# Binder substitutions against gentisate 1,2-dioxygenase

Target, gentisate 1,2-dioxygenase from Pseudomonadota (possibly one domain): MQLLPKGFASRVARTTDSTIYHVVEGSGQVTIGNETFHFTAKDIFVVPTWHGVSFQTTEDTVLFSFSDKPVQEALGLFREARY

Starting design, a 94-residue minibinder: AELVKKYGKIKKPNKKKVKKFIKLADKKKKKIKKLLKAAGINNKKLYKELDKYVYALKIFVVFGVRSPELFEKLTKKVQKHKKKFIKLLKKIVA

The predicted pose of the binder on its target:
């Protein structure tokens, strides 16, 4: 579970896992690859493997996520890049 | 905790979005099991803990915003089962 304050703007990151996000509360934009999506409470979106992702919140935001990252890390397969 | 108090009185789960999460979560669970099988990991307890973790995620998505009490309870269950799954996974691959 991640808490992102209102007005938060993340750096772009890519990771080898894929992640399902559930917006518990909040609103803003998520940029995945070259596309930007607006999100609000109860929205669900997927960040595919090795896609650049960044978040720009317009309200305090609570995210739940489900990812294969812990399994990739345990098997030595996880890789990341930050920009 | 504060976000649950602020929005916890809104009890309108979106059926379409809940069904989407369940479908995606089950798909990702299957992909994780394939990755574990490919790595030679066949531990029955680990697979059961993954099932419990995914179930806890689904229950949270369905019910977790209905009250501050449910939010806290179901968040703790998700964290508990996630920790159990990761702990067992690390022991197996160590």
């Amino acid at each position: 579970m991640q808490l992102l304050p209102k007005g938060f703007a993340s750096r772009v990151a890519r990771t080898t896992d894929s992640t399902i996000y559930h917006v518990v509360e909040g609103s803003g934009q998520v940029t995945i690859g070259n596309e930007t999506f607006h999100f609000t409470a109860k929205d669900i979106f997927v960040v595919p493997t090795w896609h650049g992702v960044s978040f720009q919140t317009t309200e305090d935001t609570v995210l739940f996520s489900f990812s294969d990252k812990p399994v990739q890390e345990a098997l030595g397969l996880f890789r990341e890049a930050r920009y | 905790a504060e976000l649950v108090k602020k929005y916890g009185k809104i009890k309108k789960p979106n059926k379409k979005k809940v069904k989407k999460f369940i479908k995606l979560a089950d798909k990702k669970k299957k992909k994780i099991k394939k990755l574990l099988k490919a790595a030679g990991i066949n531990n029955k307890k680990l697979y059961k803990e993954l099932d419990k973790y995914v179930y806890a995620l689904k229950i949270f998505v369905v019910f977790g915003v209905r009250s501050p009490e449910l939010f806290e309870k179901l968040t703790k269950k998700v964290q508990k089962h996630k920790k159990k799954f990761i702990k067992l996974l690390k022991k197996i691959v160590a």

The target's site spans strands carrying I20, H22, V24, K42, D43, I44, F64 and F66, loop residues S18 and D68, and a helix bearing P70, V71, A74 and L75. All substitutions are in the binder. Structures and outcomes alike come from computation, not from an assay.

## 1. Positions 7, 13 and 21

This mutant combines Y to F at position 7, P to F at 13 and F to I at 21. The predicted verdict is strongly destabilizing for binding. Originally, binder Y7 meets target E25, P13 grazes target K42, and F21 rests on target I20 and I44. The mutant cannot be placed reliably, so the cause is unresolved.

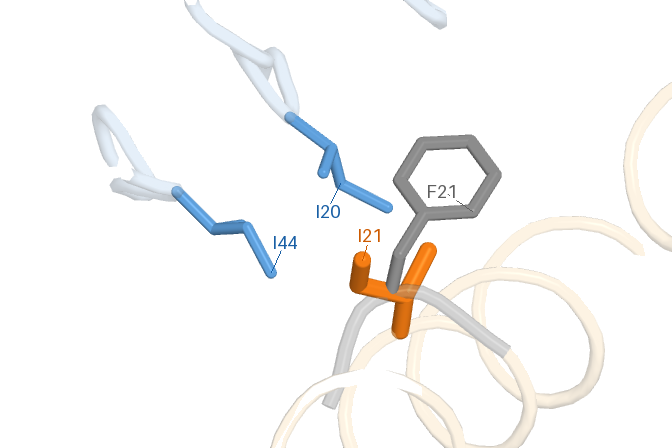
F to I at position 21 near target I20 and I44, with the old side chain gray, the new orange and target residues blue. Only one of the repeated predictions is pictured each time, with dashes for its possible hydrogen bonds; the text counts only contacts that most of the models share.

## 2. Positions 60, 75 and 89

Changing F to I at position 60, T to A at 75 and L to F at 89 greatly impairs predicted binding. The original residues cover target V24 and F64, M1 and F64, and V71 and A74, respectively. Three packing sites change together, and no dependable complex emerges to separate their effects.

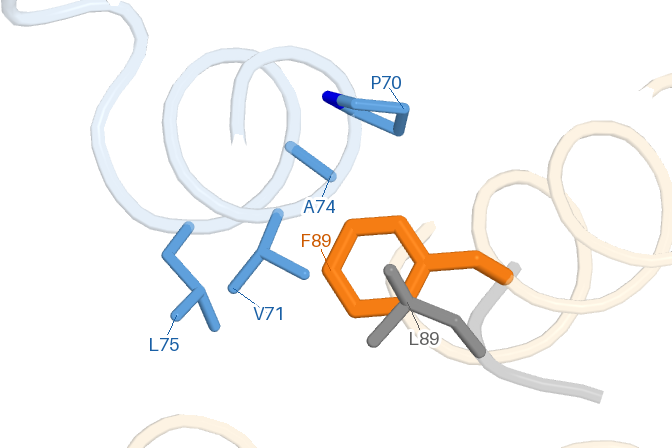
L to F at position 89, with target P70, V71, A74 and L75.

## 3. Positions 28, 53 and 89

Relative to the best design so far, K to Q at position 28, Y to M at 53 and L to F at 89 seem to strongly disfavor complex formation in the model. Binder K28 hydrogen-bonds to target S18, and Y53 lies against target F66. Losing a charge and an aromatic ring may matter, as may the bulkier F89, but the mutant's placement is uncertain.

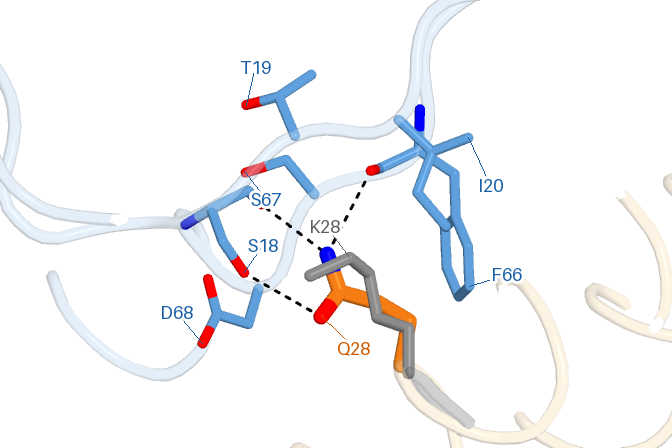
K to Q at position 28, with target S18, I20, F66 and D68.

## 4. Positions 3, 10 and 60

The substitutions are L to I at position 3, I to A at 10 and F to W at 60. The computed verdict is destabilizing. Binder positions 3 and 10 lose marginal contacts. W60 keeps target V24 and F64 and reaches target H22, which binder V61 releases. The larger ring may displace its neighbor, though its effect is not isolated.

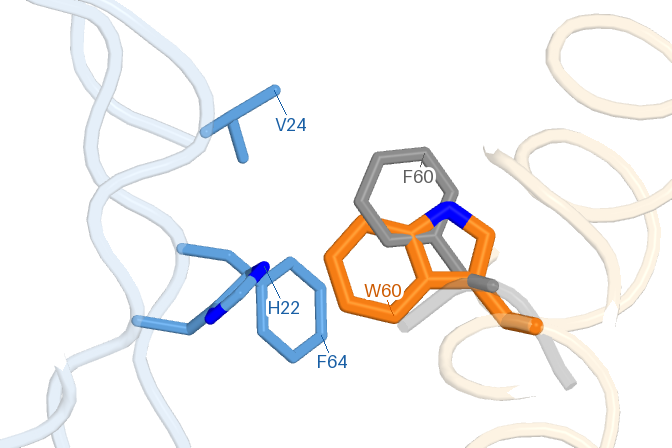
F to W at position 60, with target H22, V24 and F64.

## 5. Position 53

Y to W at position 53 impairs predicted binding. Either ring, in binder helix 3, packs against target F66, and binder F71 gains contact with target V24. These contacts do not explain the decline. The starting design remains the best so far.

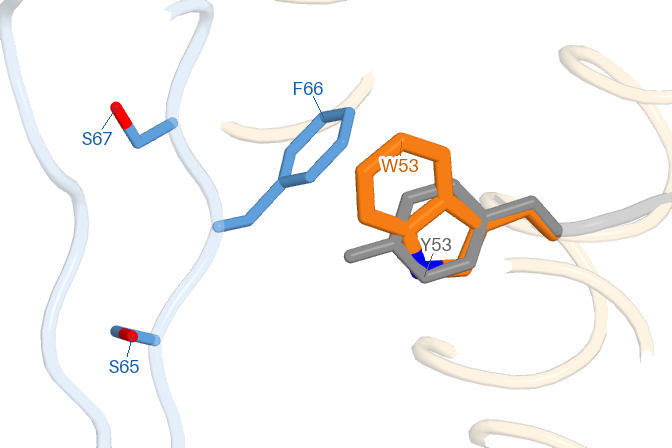
Y to W at position 53, with target S65, F66 and S67.

## 6. Positions 3, 35 and 54

L to T at position 3, L to V at 35 and V to W at 54 together appear to strongly disfavor the modelled complex. Binder L35 originally touches target V71 and L75, and V54 touches target F66. Tryptophan could crowd F66, but no reliable arrangement is available to check this.

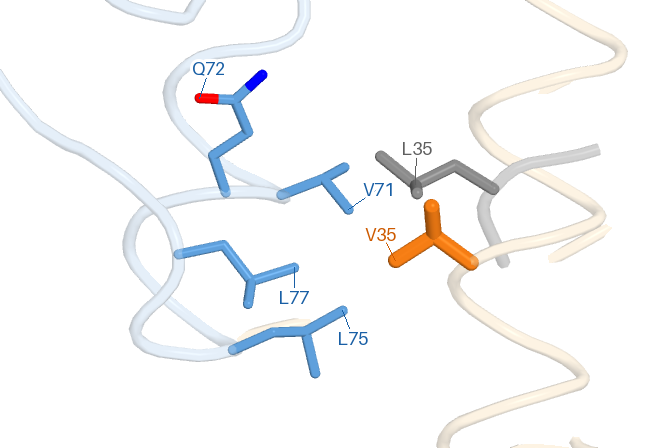
L to V at position 35, with target V71, Q72, L75 and L77.

## 7. Positions 25, 75 and 85

This mutant carries A to T at position 25, T to L at 75 and F to M at 85. It is predicted to be strongly destabilizing for binding. Beforehand, binder A25 skims target I20 and F66, T75 meets target M1 and F64, and F85 covers target V71. The new contacts cannot be determined.

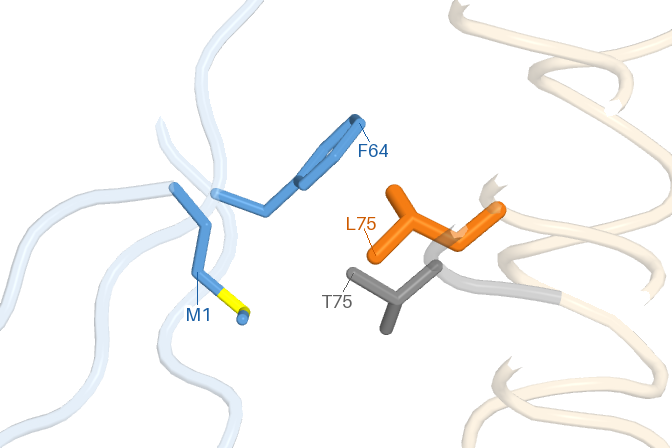
T to L at position 75, with target M1 and F64.

## 8. Position 57

L to N at position 57 improves predicted binding and is carried forward. In binder helix 3, leucine touches target F66, whereas asparagine touches both F64 and F66. Binder K11 gains a salt bridge to target E25, N14 reaches target K42, and K20 packs on target I44. Binder I32 leaves target F66, and L35 leaves target V71 and L75. A polar amide is an unexpected partner for aromatic rings, so the benefit may come from the binder reseating.

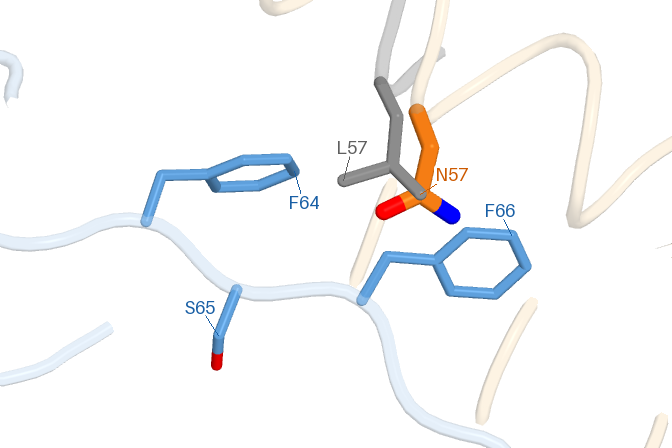
L to N at position 57, with target F64, S65 and F66.

## 9. Position 53

With N57 present, Y to W at position 53 seems to favor the modelled complex, and it is retained. The broader ring spans target F66 and P70, where tyrosine reaches only F66, and binder K82 also meets P70. The same substitution is unfavorable in mutant 5, suggesting that N57 lets tryptophan settle against the proline.

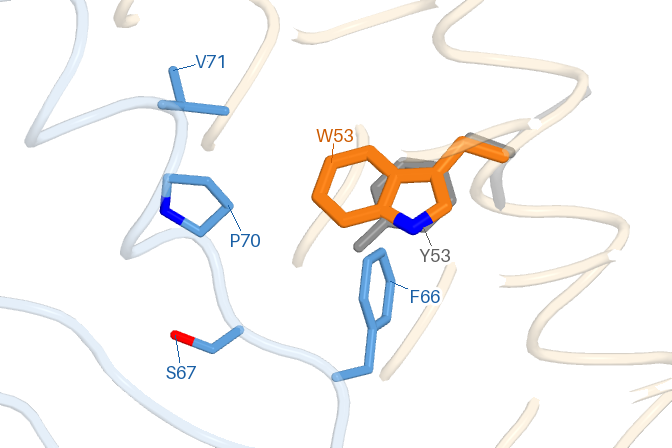
Y to W at position 53, with target F66, P70 and V71.

## 10. Position 31

The substitution is K to R at position 31, and the predicted verdict is neutral. Lysine, in binder helix 2, has no stable target partner. Arginine only brushes target D68, apparently too little to matter, and is not kept.

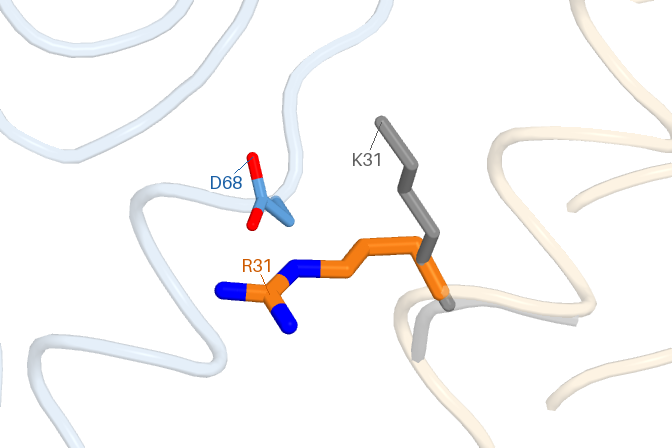
K to R at position 31, with target D68.

## 11. Position 89

L to A at position 89 weakens predicted binding. Leucine, in binder helix 4, covers target V71 and A74, while alanine scarcely reaches A74. Binder K28 also loses a salt bridge to target D68, and K82 leaves target P70. A methyl group seems too small to hold this hydrophobic patch.

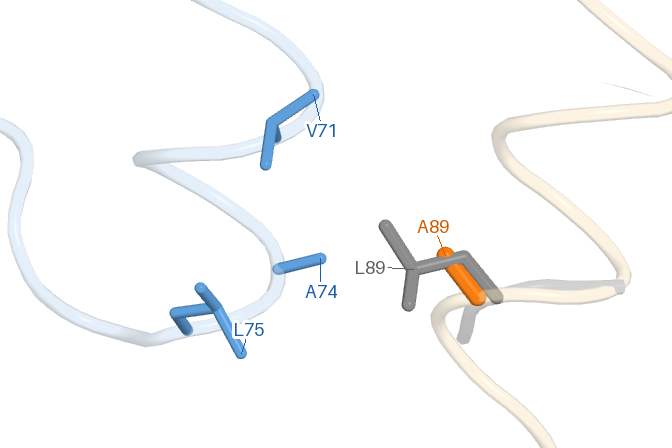
L to A at position 89, with target V71, A74 and L75.

## 12. Positions 2, 21 and 93

Against the best design so far, E to K at position 2, F to L at 21 and V to M at 93 seem to strongly disfavor the predicted complex. Binder position 2 stays off the interface, and M93 packs on target L75, which valine only grazes. L21 keeps target I44 and gains H22 but loses I20 and F64. Binder F60 also leaves target V24, and V78 leaves target F64. Poorer coverage of the strands is a plausible but unisolated cause.

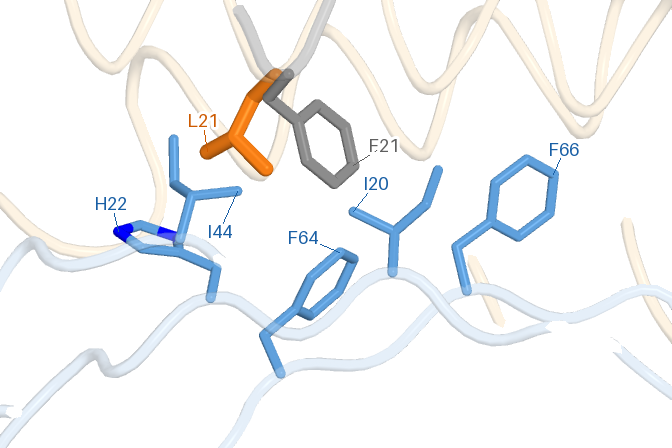
F to L at position 21, with target I20, H22, I44 and F64.

## 13. Position 60

F to M at position 60 is computed to be neutral for binding and is not adopted. Methionine retains target F64 but gives up M1 and V24, suggesting that those two contacts contribute little from this position.

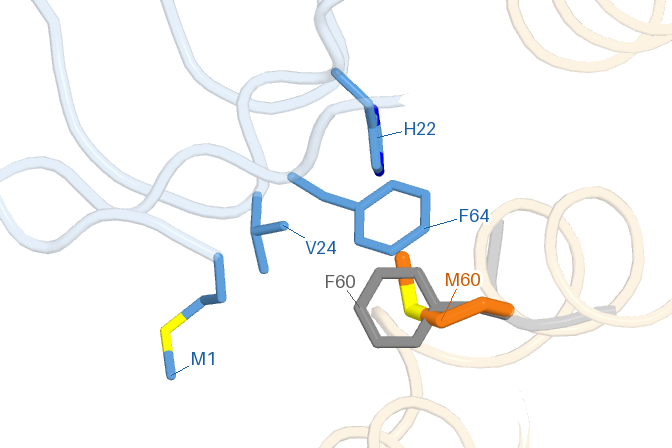
F to M at position 60, with target M1, V24 and F64.

## 14. Position 11

K to R at position 11 does not move predicted binding, so lysine stays. This binder loop residue loses its salt bridge to target E25, while binder K6 pairs with target D60 and F21 reaches target F66. The bridge may be dispensable or offset by these gains.

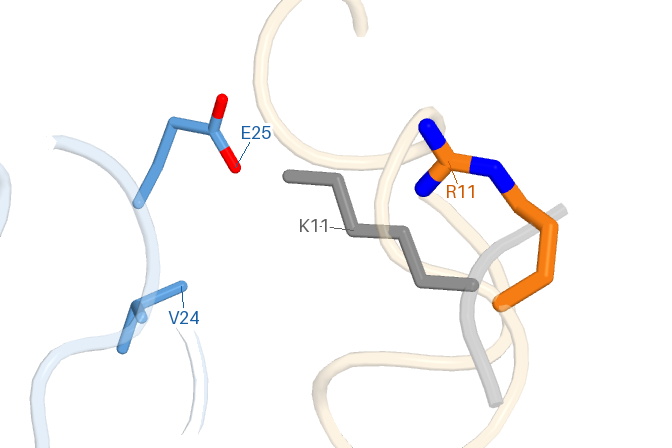
K to R at position 11, with target V24 and E25.

## 15. Positions 65, 75 and 93

V to Y at position 65, T to Q at 75 and V to I at 93 appear to favor the modelled complex, and all are carried forward. Each original residue makes only glancing contact. Y65, in a binder loop, hydrogen-bonds to target H22 and packs against H22, V24 and K42. Q75 rests on target M1, and I93 on target A74 and L75. Some contacts disappear, including binder K12's backbone hydrogen bond to target K42. Longer side chains probably fill gaps at the interface edges, but no single substitution can be credited.

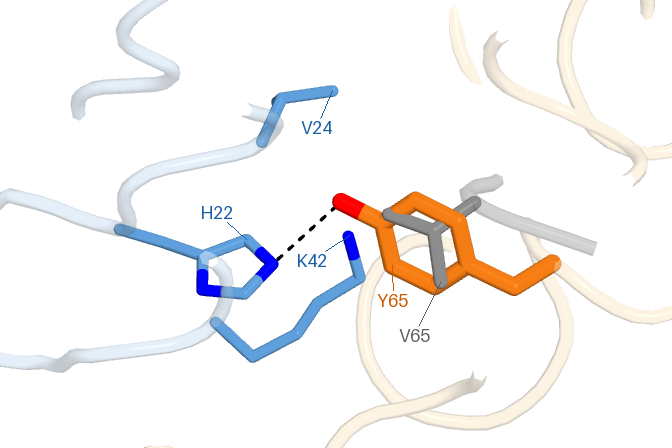
V to Y at position 65, with target H22, V24 and K42.

## 16. Position 31

The substitution is again K to R at position 31, with a neutral predicted verdict. Binder K31 now forms a salt bridge with target D68, and arginine preserves it. Either positive side chain appears adequate, and lysine remains.

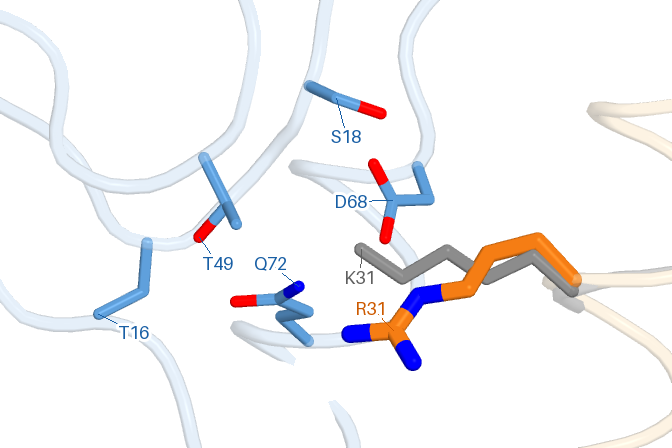
K to R at position 31, with target S18, D68 and Q72.

## 17. Position 82

K to E at position 82 leaves predicted binding about the same and is not kept. Contact with target P70 loosens, while binder W53 gains target V71. Proline offers no charged partner, which may explain why reversing the charge is tolerated.

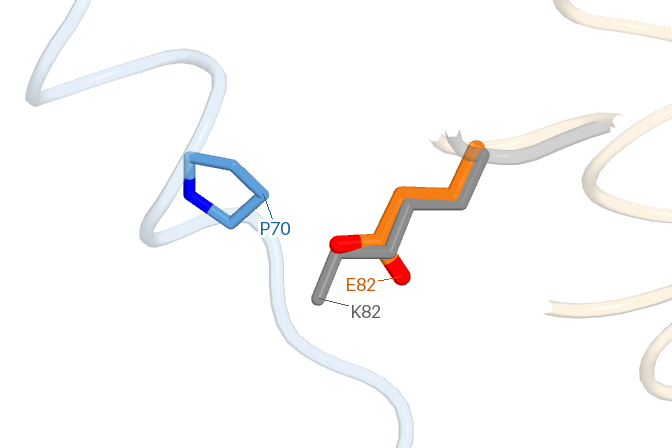
K to E at position 82, with target P70.

## 18. Position 39

Relative to the best design so far, A to N at position 39 seems to leave modelled complex formation unaffected, and it is not retained. Both residues touch target L75, with no hydrogen bond from the amide. Binder L35 gains L75, while K28 loses packing against target D68.

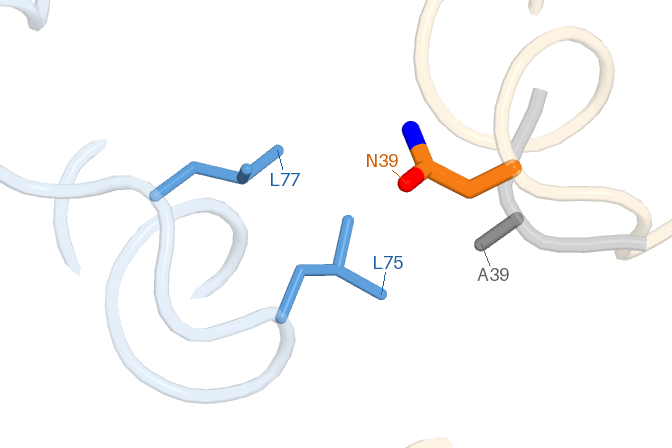
A to N at position 39, with target L75 and L77.

## What the target favors

The overall best is mutant 15, which carries W53, N57, Y65, Q75 and I93. It has a confidently modelled interface and far better predicted binding than the start.

Final sequence: AELVKKYGKIKKPNKKKVKKFIKLADKKKKKIKKLLKAAGINNKKLYKELDKWVYANKIFVVFGYRSPELFEKLQKKVQKHKKKFIKLLKKIIA

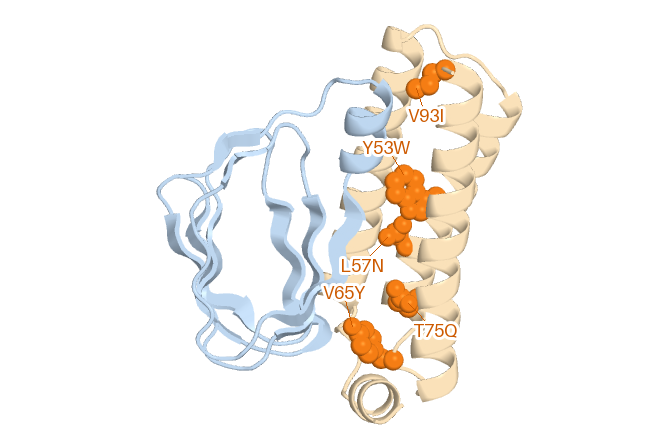
The final complex, with the target pale blue, the binder pale orange and side chains that differ from the start as orange spheres.

The predictions favor broad coverage of the target's exposed strands. Binder N57 meets target F64 and F66, and alongside it W53 bridges target F66 and P70. Binder F21 covers target I20, I44 and F64, while position 60 accepts either phenylalanine or methionine against F64. The target's helix calls for a substantial hydrophobic side chain such as binder L89, supported by F85 and I86. At the edges, Y65, Q75 and I93 are favored as a set.

Positive binder residues complement the target's acids, with K17 at D43 and K28 and K31 at D68. Swapping lysine for arginine at 11 or 31 offers no predicted gain.

The predictions argue against alanine at 89 and against tryptophan at 53 while L57 remains. Replacing F21 with an aliphatic residue, or L89 with phenylalanine, also warrants caution, although these are tested only in combination with other substitutions.